# Mutating a nanobody against a PepSY domain-containing protein

The target is a PepSY domain-containing protein from Pseudomonadota.

Target sequence: MAGDDIGHQEARRLVQEGRILPLAAILDGVGQKVPGEVLEVELEFDDGTYVYELKILGRNGRVQEVEVDAPSGTILKIEDDD

Starting nanobody, numbered sequentially along the chain: QVQLVESGGGSVQAGGSLRLSCAASGSISDNYAVAWFRQAPGKGREGVAVIGLASIYADAVKGRFTISQDNAKNTLYLQMNSLKPEDTAMYYCAAGDLGKRLTISLRAEEYDYWGQGTQVTVSS

Predicted complex (target, then binder):
Amino acid sequence: MAGDDIGHQEARRLVQEGRILPLAAILDGVGQKVPGEVLEVELEFDDGTYVYELKILGRNGRVQEVEVDAPSGTILKIEDDD
Amino acid sequence: QVQLVESGGGSVQAGGSLRLSCAASGSISDNYAVAWFRQAPGKGREGVAVIGLASIYADAVKGRFTISQDNAKNTLYLQMNSLKPEDTAMYYCAAGDLGKRLTISLRAEEYDYWGQGTQVTVSS
């Protein structure tokens, strides 16, 4: 829906305006709790807030999906993305 | 239809730098992620860097390579510093509508359009 109309330029603007944290800050915080190589990043608008969704390849070869509240950097969910 | 042409490859000594360019003909909209991939002999094609809502990098190149884009010129760049022999590979530019705006990925199967590649050779 509405999130599908937001381009990459608008996402960068949200960061500049301080409405969401830059991806670098998100990755730094997530990396301490979910180590691995970031394979994918998606920014969504969900239930009135922006959410970063990350797919991270761990050292054991398993991919985990991590959802992060974009304004705060709070990890909302971590699950295996089998 | 998008067509991608890489340039800027060559031979360089370890520790050196190269800047790769990817010229796109056709329309690369804000809905597309664009990326650099590389393939060394006998290996699979691996993601190097992608730019879209932000930039992400393979761990092997973080801090050494920088991806950038000039939308006005429809050109993608990869600045490669502190090159190592293990960076030797054919480098490919790729673009894809990942079916989802605001998505970026280092996975090759997510990309629809590919250039022919430019060779980078780093000697020790």
């Amino acid at each position: 829906m509405a999130g599908d109309d937001i381009g990459h330029q608008e996402a960068r603007r949200l960061v500049q305006e301080g409405r969401i944290l830059p991806l670098a800050a998100i990755l730094d915080g997530v990396g301490q709790k979910v180590p691995g190589e970031v394979l994918e990043v998606e920014l969504e608008f969900d239930d009135g807030t922006y959410v970063y969704e990350l797919k991270i390849l761990g050292r054991n070869g398993r991919v985990q999906e991590v959802e992060v509240d974009a304004p705060s950097g709070t990890i909302l969910k971590i699950e295996d993305d089998d | 239809q998008v067509q991608l042409v890489e340039s800027g490859g060559g031979s360089v000594q370890a520790g050196g730098s190269l800047r790769l360019s990817c010229a796109a003909s056709g329309s690369i909209s804000d809905n597309y992620a664009v990326a650099w991939f590389r393939q060394a002999p006998g290996k699979g094609r691996e993601g190097v860097a992608v730019i879209g809502l932000a930039s992400i990098y393979a761990d092997a190149v973080k801090g050494r390579f920088t991806i950038s884009q000039d939308n006005a010129k429809n050109t993608l760049y990869l600045q490669m510093n502190s090159l190592k022999p293990e960076d030797t590979a054919m480098y490919y530019c790729a673009a894809g509508d990942l079916g989802k705006r605001l998505t970026i990925s280092l996975r090759a199967e997510e990309y629809d359009y590919w250039g022919q590649g430019t060779q980078v050779t780093v000697s020790s």

All structures and binding effects here are computational predictions, and none was measured.

## Asn31→Gly

With the starting nanobody as the baseline, what does Asn31→Gly do in CDR1?

The candidate is a poorer predicted binder. Asn31 has no consistent contact with the target, yet with glycine the nanobody cannot be placed reliably. No lost contact explains this, although glycine may loosen the loop.

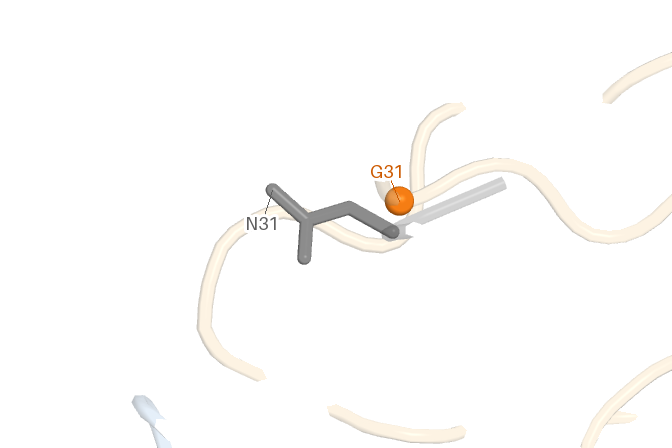
Asn31→Gly laid onto the earlier design's pose, with the old side chain gray and the new residue orange; target residues, blue in close-ups, are too distant to be drawn here. Dashes in these pictures mark polar contacts in a single prediction; only those that persist from model to model count as bonds in the text.

## Tyr32→Asn

How does Tyr32→Asn, also in CDR1, compare with the baseline?

It is predicted to be neutral, so the baseline stays. Tyr32 only grazes target His8, whereas Asn32 hydrogen-bonds to it through the backbone. Meanwhile, binder Leu102 loses its packing against target Leu43, and the two effects may cancel.

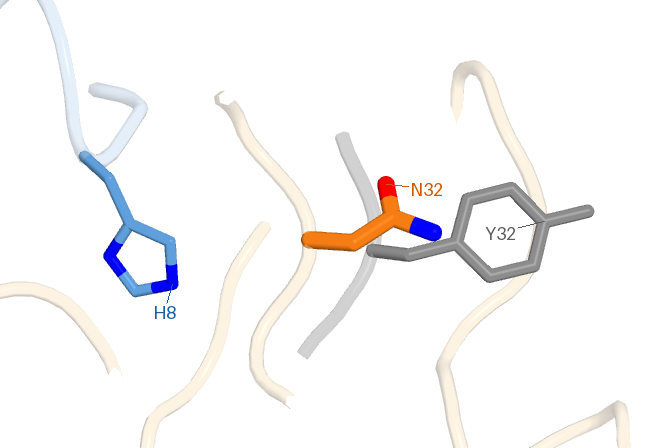
Tyr32→Asn, with target His8.

## Asp59→Asn

What follows from removing a charge in CDR2 with Asp59→Asn?

The candidate scores level with the baseline and is not kept. Asp59 rests against the like-charged target Glu37 and makes a backbone hydrogen bond to it. Asparagine preserves both contacts, removes the repulsion and bonds to the backbone of target Gly36, while binder Arg101 gains a salt bridge to target Glu42. These apparent gains bring no clear predicted benefit.

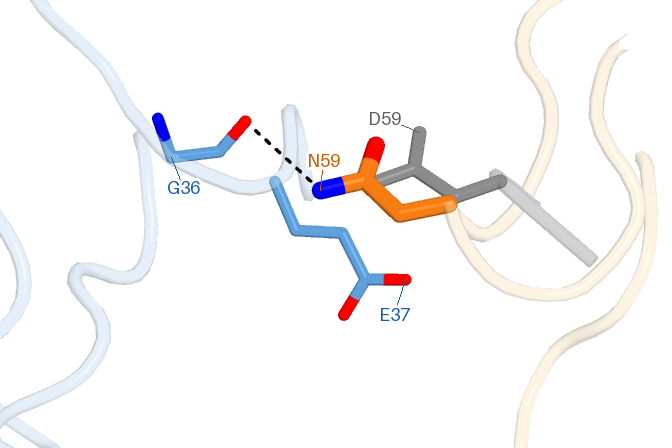
Asp59→Asn, with target Gly36 and Glu37.

## Gly52→Ile

What is the effect of Gly52→Ile in CDR2?

This mutation is predicted to be deleterious and is dropped. The backbone of Gly52 hydrogen-bonds to target Arg12, but the isoleucine candidate has no dependable binding arrangement. A bulky, branched side chain may crowd the loop where it approaches the target's helix.

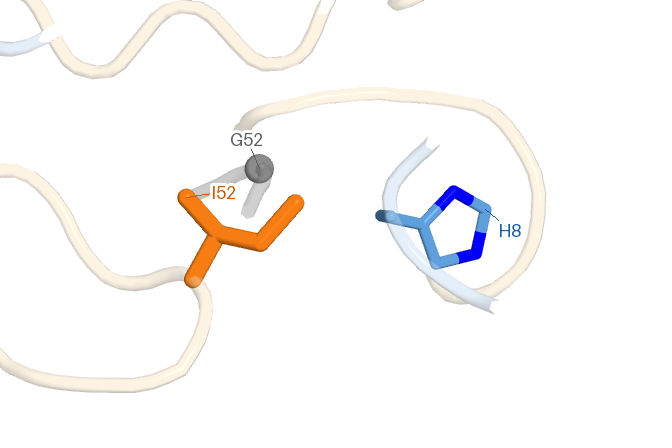
Gly52→Ile, with target His8.

## Asp59→Tyr

How does an aromatic ring fare in CDR2, with Asp59→Tyr?

It scores below the baseline. Aspartate's contacts with target Glu37 give way to an uncertain placement of the nanobody. Asparagine removes the same charge harmlessly, so the ring's size or shape is the likelier problem.

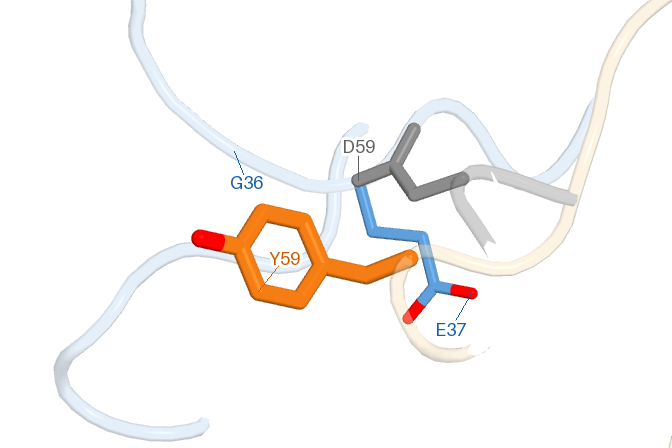
Asp59→Tyr, with target Gly36 and Glu37.

## Gly52→Gln

What happens when CDR2 receives a polar side chain through Gly52→Gln?

The result is a poorer predicted binder, leaving the baseline unchanged. Glycine's backbone bond to target Arg12 can no longer be confirmed, because the complex is not modelled reliably. Polar glutamine and nonpolar isoleucine both fare badly, which points to bulk as the cause.

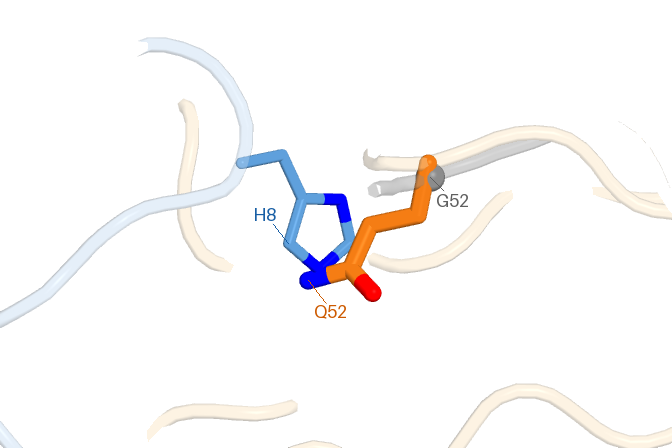
Gly52→Gln laid onto the earlier design's pose, with target His8.

## Arg107→Tyr

In CDR3, what comes of Arg107→Tyr?

The candidate is a better predicted binder and becomes the baseline. Arg107 forms a salt bridge with target Glu40 but also lies near the positive target Lys55. Tyrosine gives up both the attraction and the repulsion, and lies against target Leu39 and Glu40. An uncharged ring seems to suit this patch of mixed charges.

Other contacts shift too. Binder Ile56 meets target Val38 and binder Arg101 forms a salt bridge with target Glu42. Binder Leu102 loses its packing against target Ile6 and Gly7, as does binder Ile104 against target Val41.

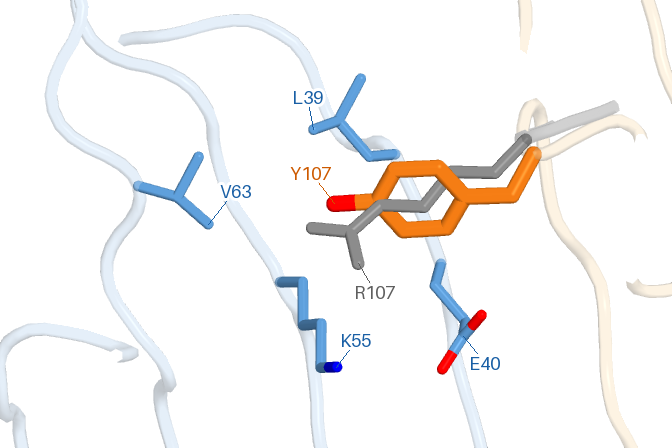
Arg107→Tyr, with target Leu39, Glu40, Lys55 and Val63.

## Ala54→Ser

What does adding a hydroxyl to CDR2 with Ala54→Ser do?

It is predicted to be strongly deleterious and is discarded. Ala54 sits against target Leu23, while the serine candidate cannot be positioned with confidence. A hydroxyl probably pays for shedding water on this hydrophobic surface without finding a hydrogen-bond partner.

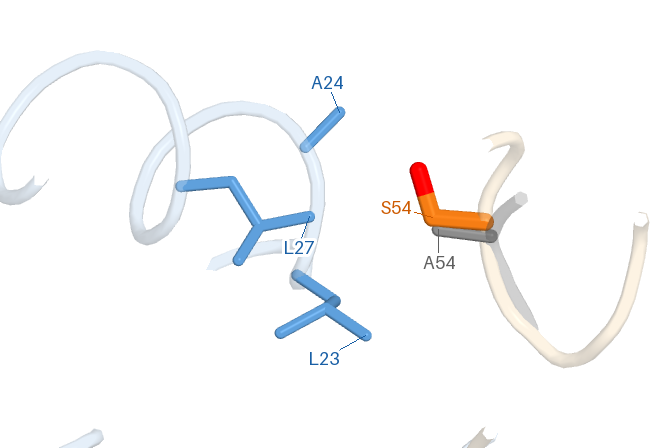
Ala54→Ser, with target Leu23, Ala24 and Leu27.

## Ile104→Pro

How does CDR3 respond to Ile104→Pro?

The candidate scores far below the baseline. Ile104 pairs backbone to backbone with Val41 in a target strand, and with proline no reliable complex emerges. Proline has no amide hydrogen to donate and restricts the backbone, either of which could disrupt that pairing.

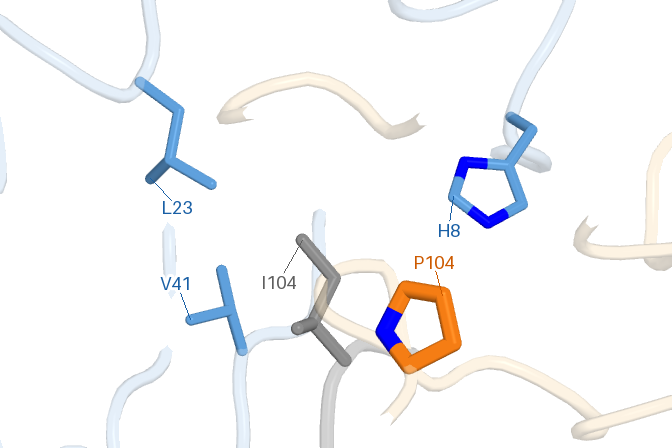
Ile104→Pro, with target His8, Leu23 and Val41.

## Glu110→Asn

What difference does Glu110→Asn make in CDR3?

The mutation is predicted to be neutral and is not carried forward. Glu110 lies near the like-charged target Glu40, and asparagine replaces that repulsion with a hydrogen bond. The contacts look more favorable, so they do not explain the level result.

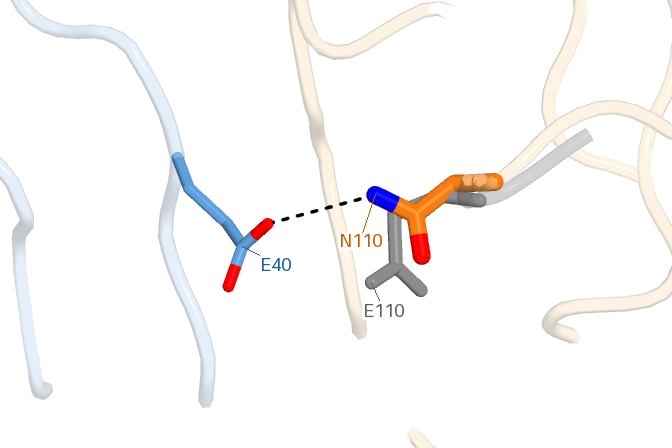
Glu110→Asn, with target Glu40.

## Gly52→Ile alongside Tyr107

How does Gly52→Ile fare now that the baseline carries Tyr107?

It gives a much poorer predicted binder and is dropped again. Gly52 has no persistent target contact in this baseline, yet isoleucine still leaves the binding arrangement unresolved. That supports a shortage of room as the explanation, since there is no steady bond here to lose.

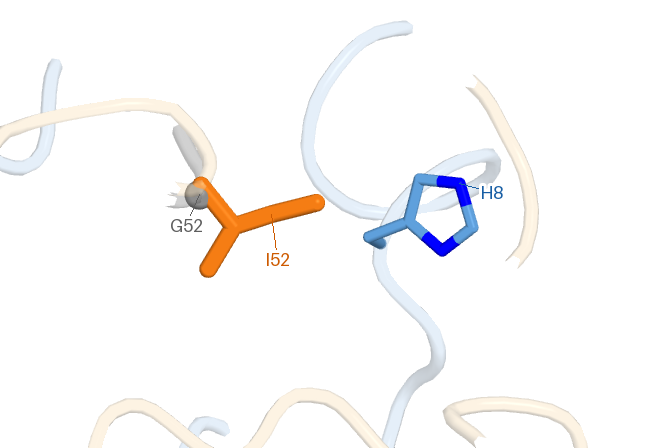
Gly52→Ile, with target His8.

## Gly99→Ser

What does Gly99→Ser do in CDR3?

This candidate scores above the baseline and replaces it. Gly99 has no regular contact with the target, and Ser99 only brushes target Gly7. However, the neighboring binder Leu98 gains a backbone-to-backbone hydrogen bond with target His8. Serine may help indirectly, by steadying the loop in a shape that allows this bond.

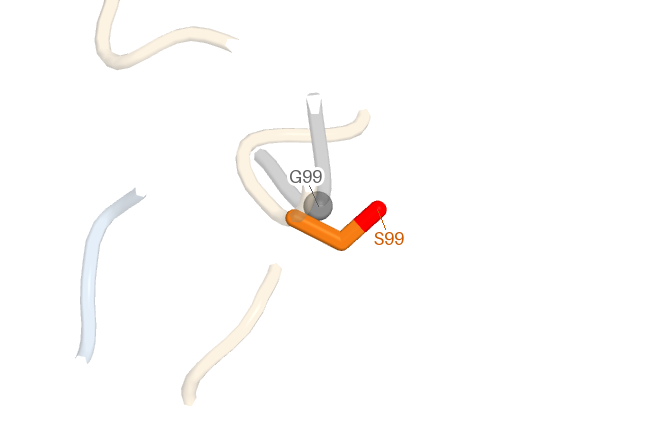
Gly99→Ser, with no target residue near enough to be drawn.

## Tyr107→Lys

What happens when Tyr107→Lys returns a positive charge to this CDR3 position?

The mutation is predicted to be deleterious, so tyrosine stays. The ring's packing against target Leu39 and Glu40 is exchanged for a salt bridge to Glu40 and an unfavorable approach to target Lys55. Lysine repeats arginine's pattern, suggesting that the bridge is worth less here than uncharged packing.

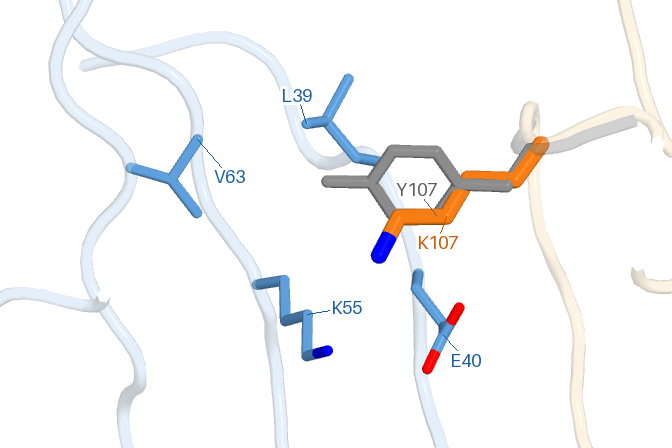
Tyr107→Lys, with target Leu39, Glu40, Lys55 and Val63.

## Leu106→Ile

How does swapping isomers in CDR3, Leu106→Ile, turn out?

The candidate is a far poorer predicted binder and is set aside. Both residues lie against target Leu39 and pair with its backbone, and binder Asp30 even gains contact with target Arg12. The contacts do not account for the drop, though isoleucine's branching next to the backbone may fit less well.

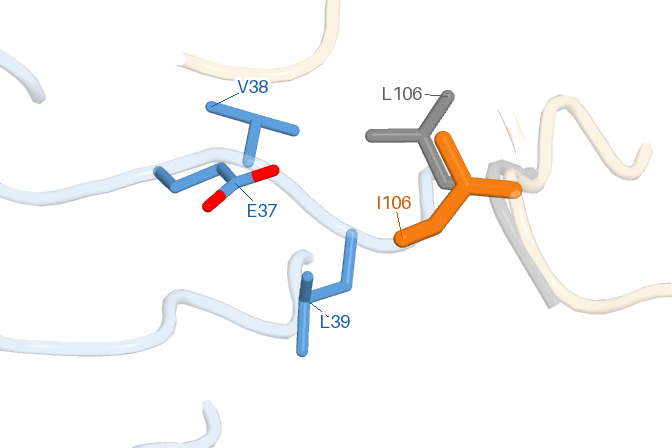
Leu106→Ile, with target Glu37, Val38 and Leu39.

## Leu98→Thr

What is the effect of a smaller, polar residue in CDR3, Leu98→Thr?

It is predicted to be strongly beneficial, and the candidate becomes the baseline. Leu98 rests against target His8 and bonds to it backbone to backbone. Threonine retains both interactions and adds a side-chain hydrogen bond to His8. Its hydroxyl offers the polar histidine a partner that leucine cannot, which plausibly explains the gain.

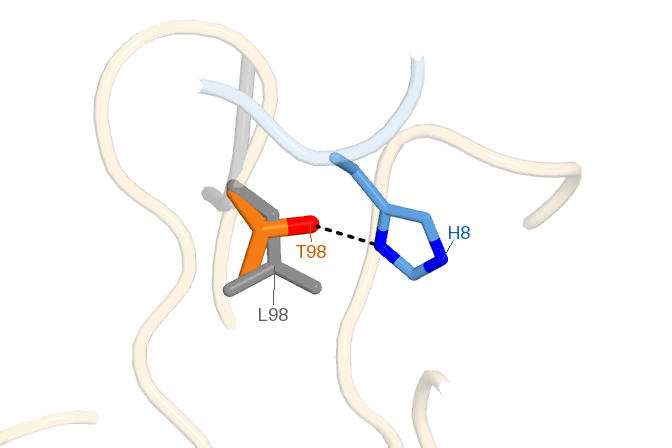
Leu98→Thr, with target His8.

## Gly52→Ala

What does a methyl group do in CDR2, with Gly52→Ala?

The candidate is a better predicted binder and takes over as the baseline. Glycine and alanine both make only glancing contact with target His8, so no new interaction explains the improvement. A methyl may steady the loop or fill a space too small for isoleucine or glutamine.

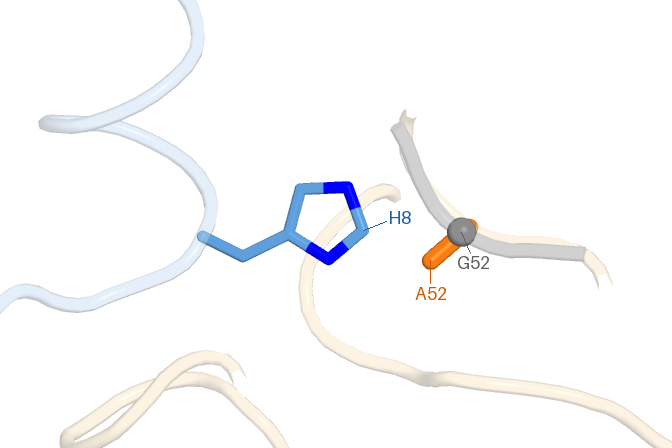
Gly52→Ala, with target His8.

## Ile104→Leu

How does Ile104→Leu in CDR3 compare?

It scores about the same as the baseline, which keeps isoleucine. Either residue lies against target Leu23 and pairs with the backbone of target Val41. Binder Leu102 also gains a backbone bond to target Leu43, without evident benefit. Unlike proline, leucine appears to supply both the hydrophobic surface and the backbone geometry needed here.

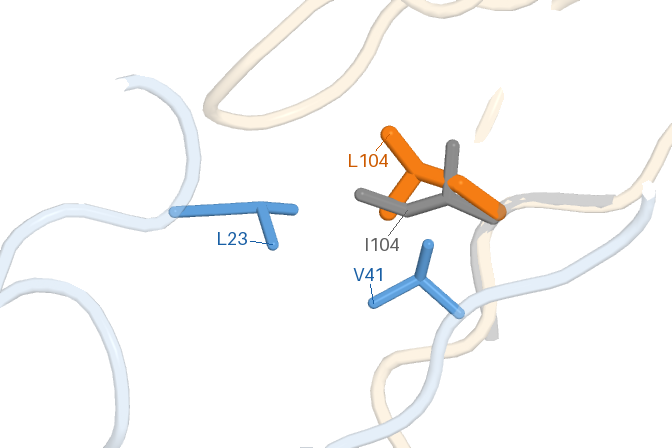
Ile104→Leu, with target Leu23 and Val41.

## Tyr107→Phe

What follows from removing a hydroxyl in CDR3 with Tyr107→Phe?

The mutation is predicted to be neutral, and tyrosine is retained. Phenylalanine covers target Leu39 and Glu40 as tyrosine does, while binder Asn31 gains a hydrogen bond to target Gln9. The ring therefore seems to matter more than its hydroxyl.

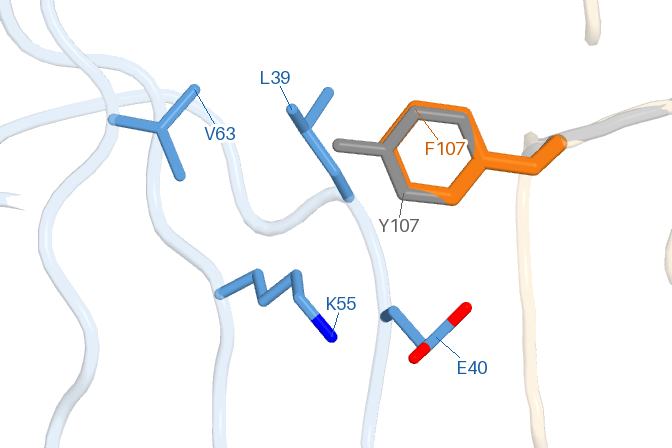
Tyr107→Phe, with target Leu39, Glu40, Lys55 and Val63.

## The resulting nanobody

The best design carries Gly52→Ala, Leu98→Thr, Gly99→Ser and Arg107→Tyr. It is a far better predicted binder than the starting nanobody, and its interface is modelled with confidence.

Final sequence: QVQLVESGGGSVQAGGSLRLSCAASGSISDNYAVAWFRQAPGKGREGVAVIALASIYADAVKGRFTISQDNAKNTLYLQMNSLKPEDTAMYYCAAGDTSKRLTISLYAEEYDYWGQGTQVTVSS

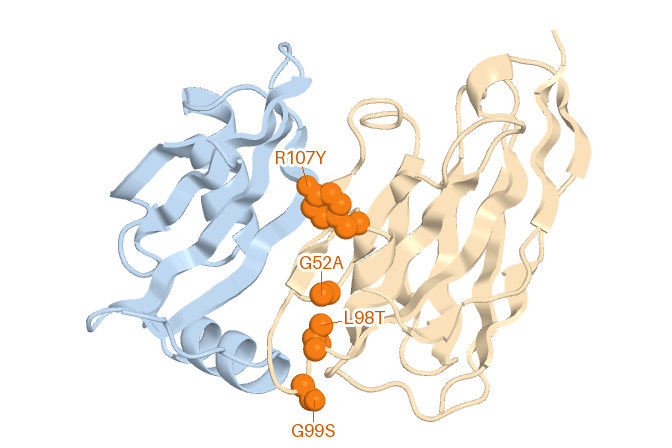
The whole final complex, with the target pale blue, the binder pale orange and the side chains that differ from the start shown as orange spheres.

## What the predictions favor against this target

Along the target's strand, the predictions favor a CDR3 that pairs backbone to backbone, binder Ile104 with target Val41 and binder Leu106 with target Leu39. Binder position 104 accepts isoleucine or leucine against target Leu23, while 106 prefers leucine. Binder Thr103 and Ser105 hydrogen-bond to target Glu42 and Glu40 respectively, although neither is varied here. Binder position 107 does best with an uncharged aromatic ring over target Leu39 and Glu40.

Around target His8, the predictions favor threonine at binder position 98, bonding through both backbone and side chain, with serine beside it at 99. Binder Asp30, Leu53 and Leu102 also meet this histidine, and Asp30 forms a salt bridge with target Arg12. In CDR2, small nonpolar alanine is preferred at both 52 and 54, the latter against target Leu23. Binder position 59 accepts aspartate or asparagine beside target Glu37.

The predictions disfavor glycine at binder position 31, bulk at 52, serine at 54, tyrosine at 59, proline at 104, isoleucine at 106 and a positive charge at 107. Removing the negative charge at binder position 59 or 110 brings no clear predicted gain.